Substitutions in a minibinder against a Clostridium PAS fold protein

The surface covered by the binder lay on a PAS fold protein from Clostridium, represented here by what may be a single domain. It combined strands rich in phenylalanine with a piece of helix and loops bearing charged and polar side chains. All structures were predictions, and the binding outcomes were computed from their interfaces rather than measured.

Target sequence: MSNITALRGIKELPFIVANDDVIVEVSQQFLDMTEFTVEDFKNKNIVELFRVLRVGPGVSYENIDDTTDYFLFTKSFEVKFVNIKVTGDIQEKVYVF

Starting binder, 93 residues: ESVDEIVEKLSEALLELLYRAFKKNGGISEETFEEVLEEAKEIIKENPDDLKELVEKFFEAGGDDEDAKDDIIEFFFRLQRRIYEIFERYRRR

Here is the predicted structure of the unmutated complex.
Amino acid sequence: MSNITALRGIKELPFIVANDDVIVEVSQQFLDMTEFTVEDFKNKNIVELFRVLRVGPGVSYENIDDTTDYFLFTKSFEVKFVNIKVTGDIQEKVYVF
Amino acid sequence: ESVDEIVEKLSEALLELLYRAFKKNGGISEETFEEVLEEAKEIIKENPDDLKELVEKFFEAGGDDEDAKDDIIEFFFRLQRRIYEIFERYRRR
Repeated sequence: MSNITALRGIKELPFIVANDDVIVEVSQQFLDMTEFTVEDFKNKNIVELFRVLRVGPGVSYENIDDTTDYFLFTKSFEVKFVNIKVTGDIQEKVYVF
Repeated sequence: ESVDEIVEKLSEALLELLYRAFKKNGGISEETFEEVLEEAKEIIKENPDDLKELVEKFFEAGGDDEDAKDDIIEFFFRLQRRIYEIFERYRRR
């Protein structure tokens, strides 16, 4: 069973799906959390998502550590604290925030 | 949201990040962490006018100036780094 299929069954998770680092799916929970729209992220490179949200501290989208508390900035300048989990391969990589 | 509200939220976020680092990494007592927290508050206090000024500039531009937003966030990252260095210094004692 693919990670995407499992995540679509769990509507309460803020997640992003990327194919070859291009964002192809953004959950509603992620949009609600960040206050951005799907057009801000879909079909953009994952690098742009990390830049738009100013994800920190010192994170590279390639070296996400699932034991680190990261922060991001919402559209209204709120700081959200997240633990980012990454699963899958480059063809179907899922980021859960 | 007002300038003062955003400045307060950003300041609180810096202290929350420090608290999360303490809870995750440990290595010091709660009493020692209170000393770390006092030093962090002094760093934030010594820079409040700079942060407020940057947020004011962002609002004066209509809230859509990406350069002004970047300046705020860069300043936030600088404070975060300075504050985290305090925590690491105490952990090594």

Each step applied a pair of substitutions to the working design, the best so far, and was compared with it. Residues belong to the binder unless marked as the target's. The starting binder could not be placed on the target with confidence.

Step 1 combined E1Y, at the N-terminus, with L10W in helix 1. The variant's predicted grip on the target loosened. Both substitutions added aromatic bulk, but with no reliable pose, the decline could not be traced to contacts.

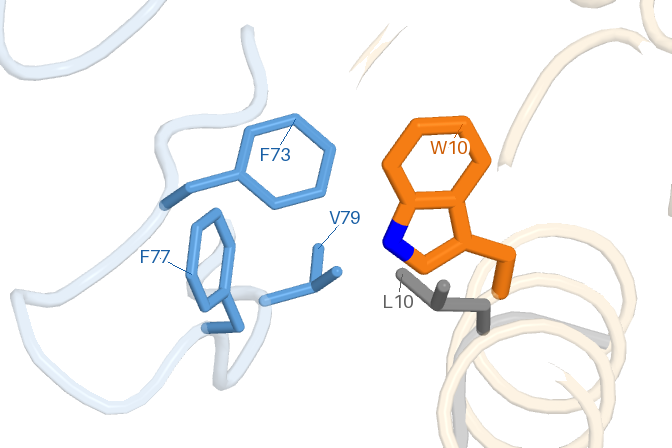
L10W near target F73, F77 and V79, with the old side chain in gray, the new one in orange and target residues in blue. Only one of the repeated predictions is pictured each time, with dashes for its possible hydrogen bonds; the text follows the consensus of the predictions, so the two can differ.

Step 2 made I6V and A13N in helix 1. The model suggested lower affinity than before. Valine shortened a hydrophobic side chain, and asparagine suits helices less well than alanine, although the uncertain placement left either explanation open.

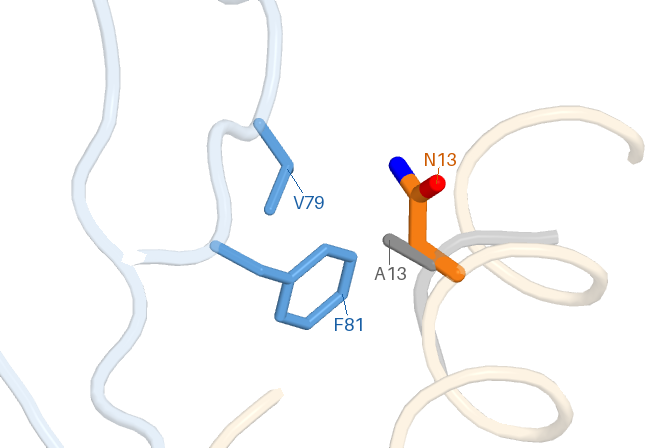
A13N near target V79 and F81.

Step 3 paired I6F with I73Q, which rendered the binder less potent in the prediction. Helix 1 gained a ring and helix 3 exchanged a branched hydrocarbon for a polar amide. No dependable interface emerged to account for the result.

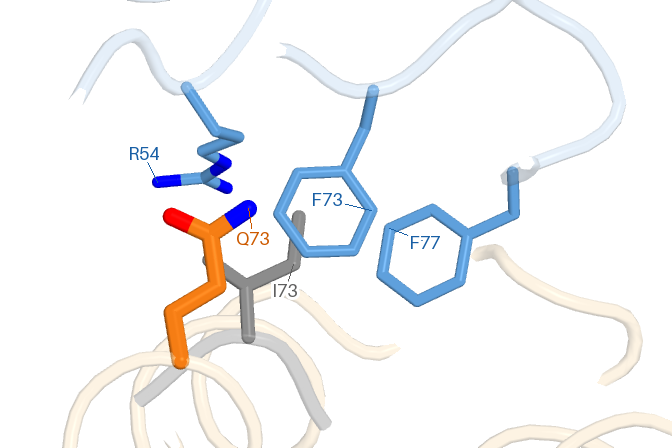
I73Q with target R54, F73 and F77.

Step 4 introduced A13Y and K24R, both in helix 1. The computed annotation was affinity-reducing. The tyrosine needed much more room, whereas the arginine preserved a positive charge; the binding position remained unresolved.

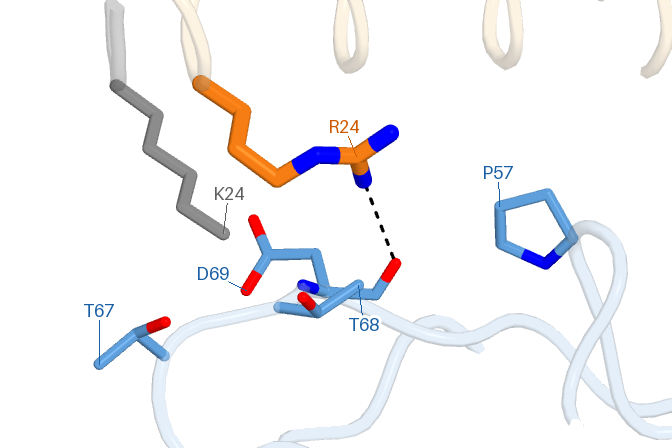
K24R near target P57, T67, T68 and D69.

Step 5, E16F with F77M, was predicted to leave the binder less able to bind. A ring replaced an acid on helix 1, and a flexible chain replaced a ring on helix 3. There were no trustworthy contacts to compare.

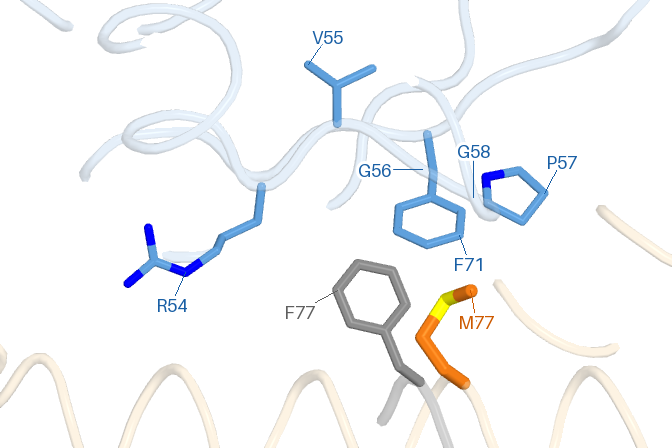
F77M near target R54, P57 and F71.

Step 6 made L10G and D70E, and the modelled grip loosened. Glycine removed a hydrophobic side chain and may have destabilized helix 1, while glutamate lengthened an acid on helix 3. The pose was still doubtful.

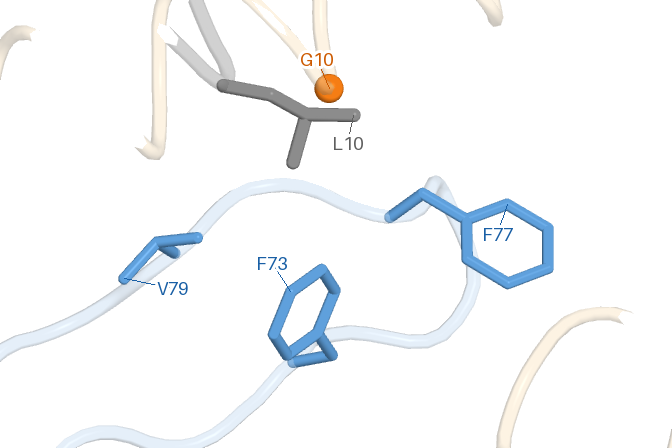
L10G beside target F73, F77 and V79.

Step 7 combined R20Y and D70W, for which the model suggested reduced affinity. Charged residues on helices 1 and 3 became aromatic, giving up the capacity to form salt bridges, but the docking was too uncertain to show whether that mattered.

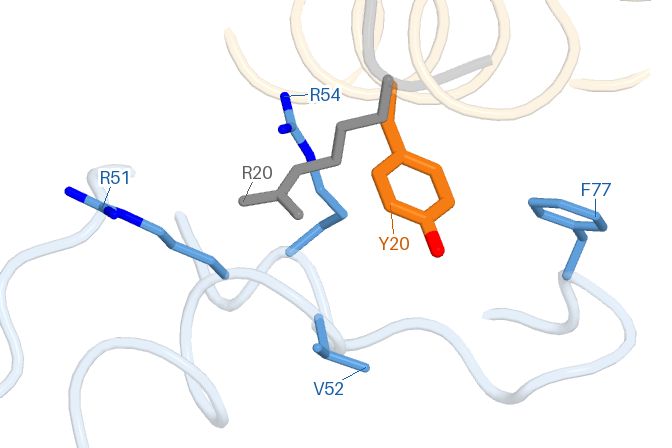
R20Y near target R51, V52, R54 and F77, with the old binder laid onto the new pose.

Step 8 paired E16R with F77Y, making the binder less potent by prediction. One reversed a charge on helix 1 and the other added a hydroxyl to a ring on helix 3. Again, no settled pose explained the decline.

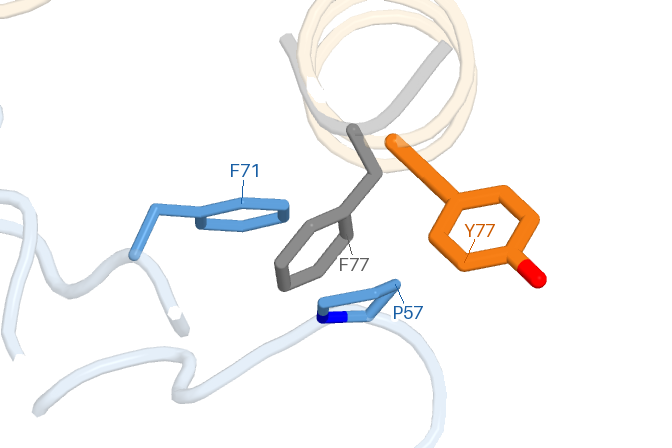
F77Y near target P57 and F71, with the old binder laid onto the new pose.

Step 9 made I6V and L10K, a pair annotated as affinity-reducing in the model. Both reduced the hydrophobic character of helix 1, though the contacts remained undetermined. The starting sequence was still the working design.

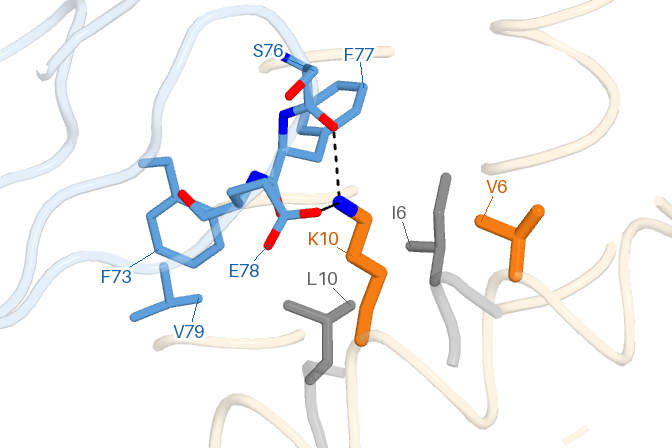
L10K and I6V near target F73, S76, F77, E78 and V79.

Step 10 introduced K69R and Y84A in helix 3. The variant was predicted to be far better able to bind, and it became the working design. A confident pose appeared, in which R69 hydrogen-bonded to the backbone of target V52, F73 and T74 and lay against target F77. Arginine's flat guanidinium group can reach several carbonyl oxygens at once over a wider span than lysine's amine, which plausibly anchored the helix. A84 made no persistent contact, but removing the tyrosine could have helped indirectly, and the two effects were not separated.

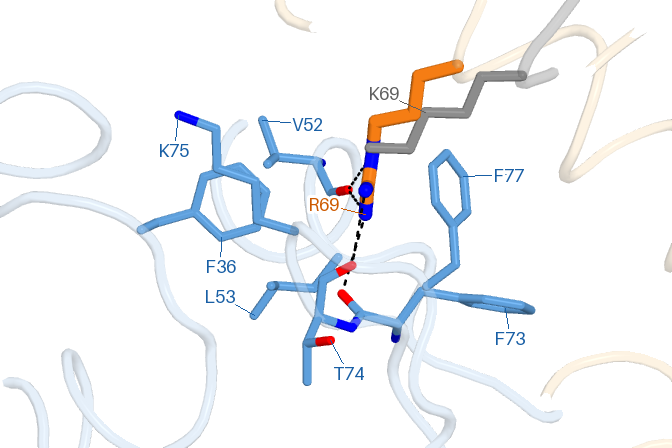
K69R with target V52, F73, T74, F77 and neighboring residues.

Step 11 combined E1A and L17E, and the predicted grip loosened sharply. E1 had only grazed target S76, and A1 had no lasting contact. L17, in helix 1, had rested on target F71 and F81, whereas E17 retained only the latter. K9 also lost its hydrogen bonds to target S76, and L10 its contact with target F77. A carboxylate is a poor partner for phenyl rings, so E17 may have unsettled the helix, although E1A could have contributed.

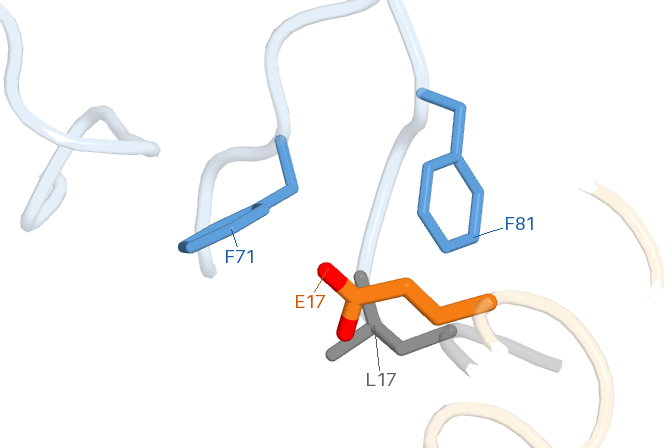
L17E against target F71 and F81.

Step 12 made K9F and E16D in helix 1. The model suggested much lower affinity. K9 had hydrogen-bonded to both the backbone and side chain of target S76 and lain against target E78, while E16 had contacted target F81. The variant could no longer be placed reliably. Phenylalanine's side chain cannot donate those bonds, and aspartate is shorter and less favorable in a helix than glutamate, so either could have been responsible.

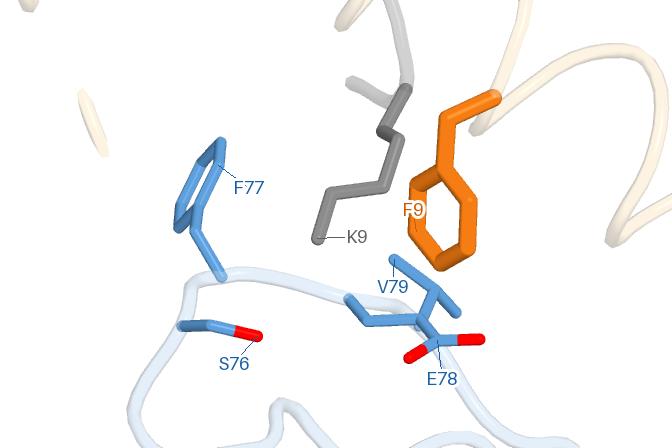
K9F near target S76, F77, E78 and V79.

Step 13 paired K9R with L17N, rendering the binder far less potent in the model. The pose became uncertain, leaving no dependable counterpart to the contacts of K9 with target S76 and E78, or of L17 with target F71 and F81. Arginine preserved charge and hydrogen-bond donors, so the polar asparagine was the likelier cause. That inference agreed with the earlier result for glutamate at position 17.

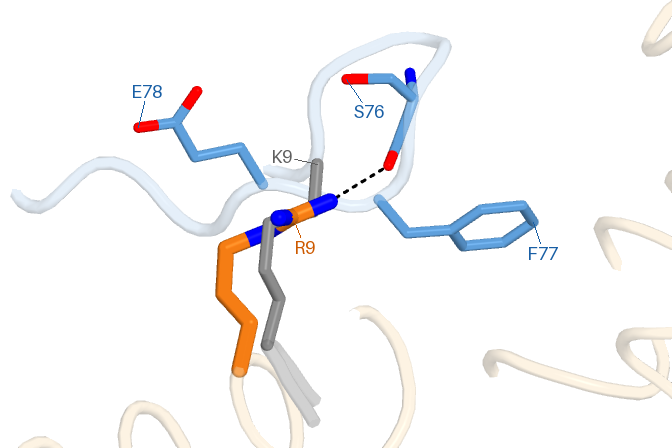
K9R near target S76, F77 and E78.

Step 14 introduced K24N in helix 1 and F75L in helix 3, with a computed annotation of affinity-reducing. Neither original residue had touched the target consistently; afterward, N24 brushed target D69 and L75 stayed clear. These contacts did not explain the loss, which may have arisen within the binder's own fold.

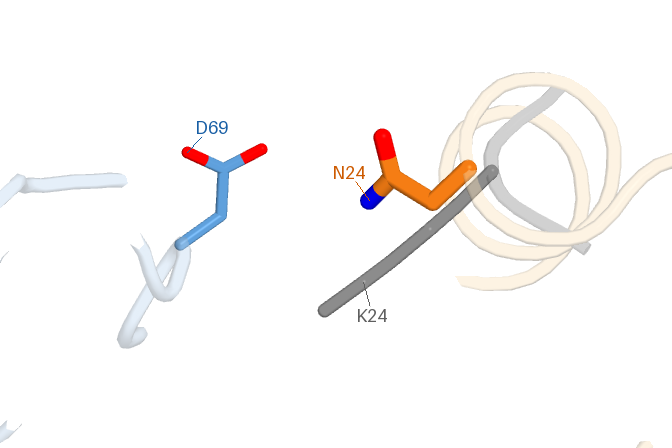
K24N beside target D69.

Step 15, K9R with R69H, was expected to leave the binder less able to bind. R9 kept the backbone bond to target S76 and the contact with target E78, but lacked lysine's bond to the serine side chain. H69 still lay against target F77, yet bonded to the backbone of target K75 instead of target V52, F73 and T74. L10 also lost contact with target F73. Histidine was probably too short to reproduce the arginine network, although it was not tested alone.

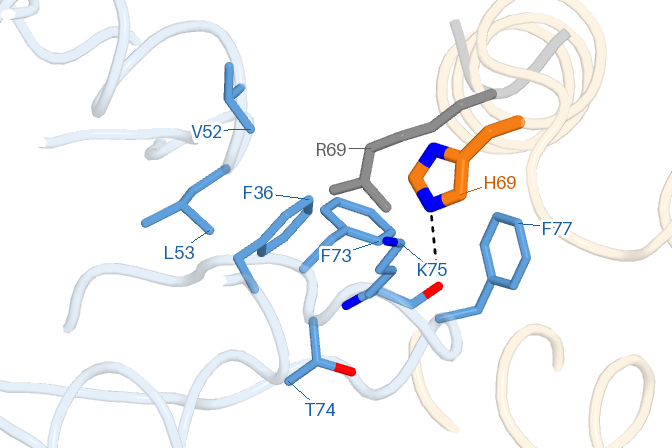
R69H with target V52, F73, T74, K75, F77 and neighboring residues.

Step 16 combined K9R and A13G in helix 1. The predicted grip tightened, and both substitutions entered the working design. R9 preserved lysine's hydrogen bonds to target S76 and its contact with target E78, and additionally lay against target F77. A13 had pressed on target V79, which G13 only skimmed, and F76 on helix 3 now reached that valine. Removing the methyl group may have let the helices settle differently around it. Because K9R had also appeared in two weaker variants, the gain could be assigned only to the pair.

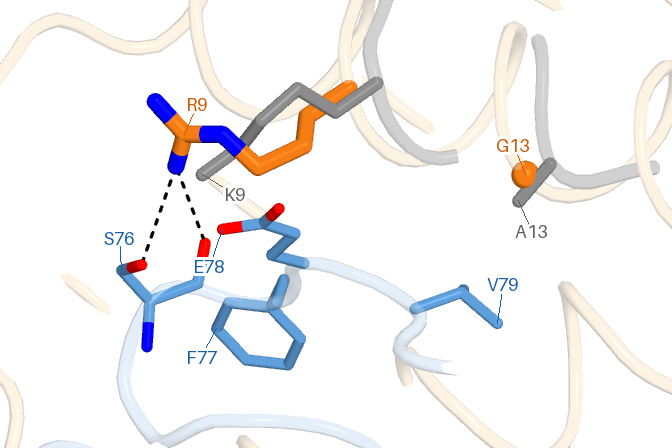
K9R and A13G with target S76, F77, E78 and V79.

Step 17 made V55S in helix 2 and Q80Y in helix 3. The model suggested far lower affinity. Neither position had a stable target contact before or after, so direct interactions offered no explanation. Replacing valine with polar serine might have weakened the packing between the binder's helices.

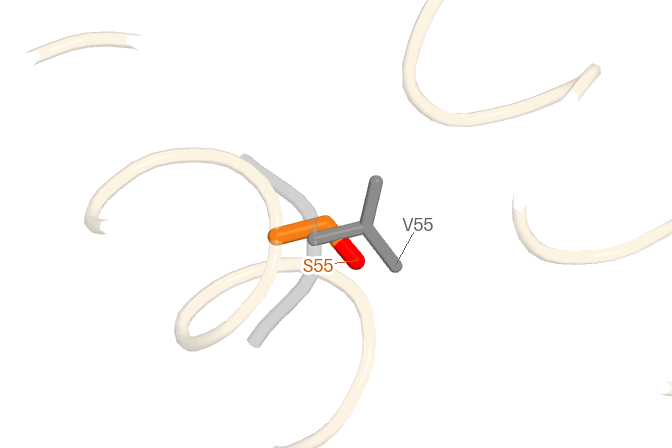
V55S, with no target residue close enough to be drawn.

Step 18 paired E74D with Q80Y in helix 3. Predicted potency was about equal to that of the working design, which was kept. The shorter D74 preserved the salt bridge that E74 had made with target R54, and Y80 stayed out of steady contact. The tolerance of Q80Y here pointed to V55S as the likelier liability in the preceding step.

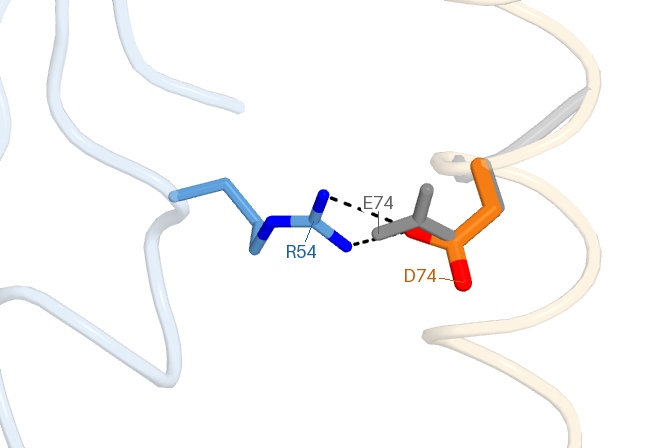
E74D with target R54.

Step 19 introduced I6L and G13Y in helix 1, and the modelled annotation was strongly affinity-reducing. I6 had rested on target F77 and G13 had lightly touched target V79, but the variant had no credible pose. Tyrosine probably crowded a space that had accommodated alanine and glycine, though leucine's different branching may also have mattered.

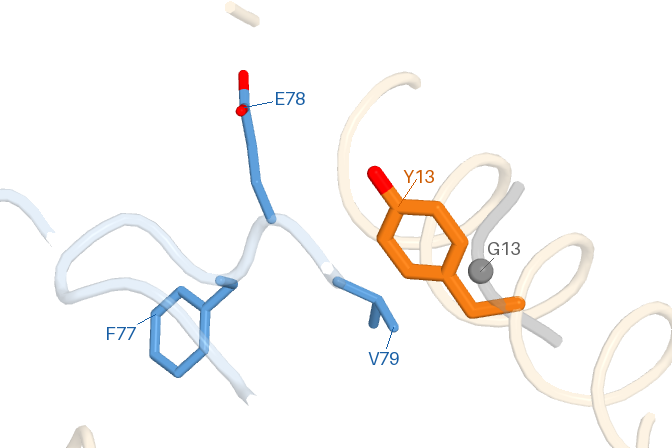
G13Y near target F77, E78 and V79.

The best design overall was that of step 16, carrying K9R, A13G, K69R and Y84A. It had a confidently modelled interface and was predicted to bind far better than the starting sequence.

Final binder: ESVDEIVERLSEGLLELLYRAFKKNGGISEETFEEVLEEAKEIIKENPDDLKELVEKFFEAGGDDEDARDDIIEFFFRLQRRIAEIFERYRRR

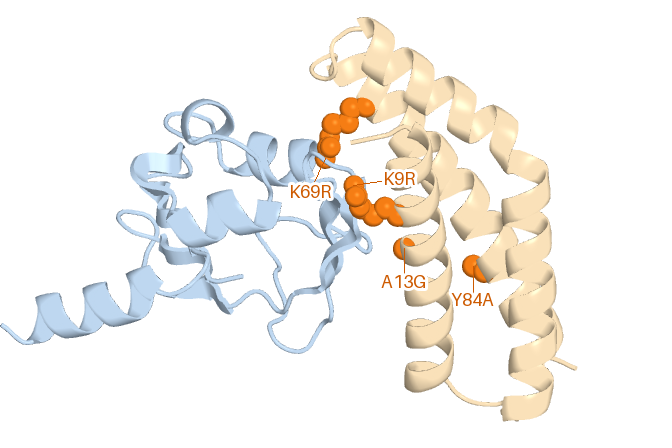
The final complex, with the target in pale blue, the binder in pale orange and side chains that differ from the start as orange spheres.

Taken together, the predictions favored hydrophobic side chains over the target's aromatic strands. I6, L10, F58, I72 and I73 gathered around target F77, while L10, I73, F76 and the binder's own F77 covered target F73. L17 spanned target F71 and F81, with E16 and R20 also lying against target F81. A small residue at position 13, glycine in the best design, suited the space beside target V79.

Around this patch, the predictions favored long, basic hydrogen-bond donors: arginine at 69 for the backbone of target V52, F73 and T74, and arginine or lysine at 9 for target S76. Complementary charges completed the interface, with R20 meeting target D69, and D70 and an acid of either length at 74 meeting target R54. With the caveat that every substitution was tested in a pair, the models argued against polar residues at 17, bulk at 13, phenylalanine at 9, histidine at 69 and serine in place of V55.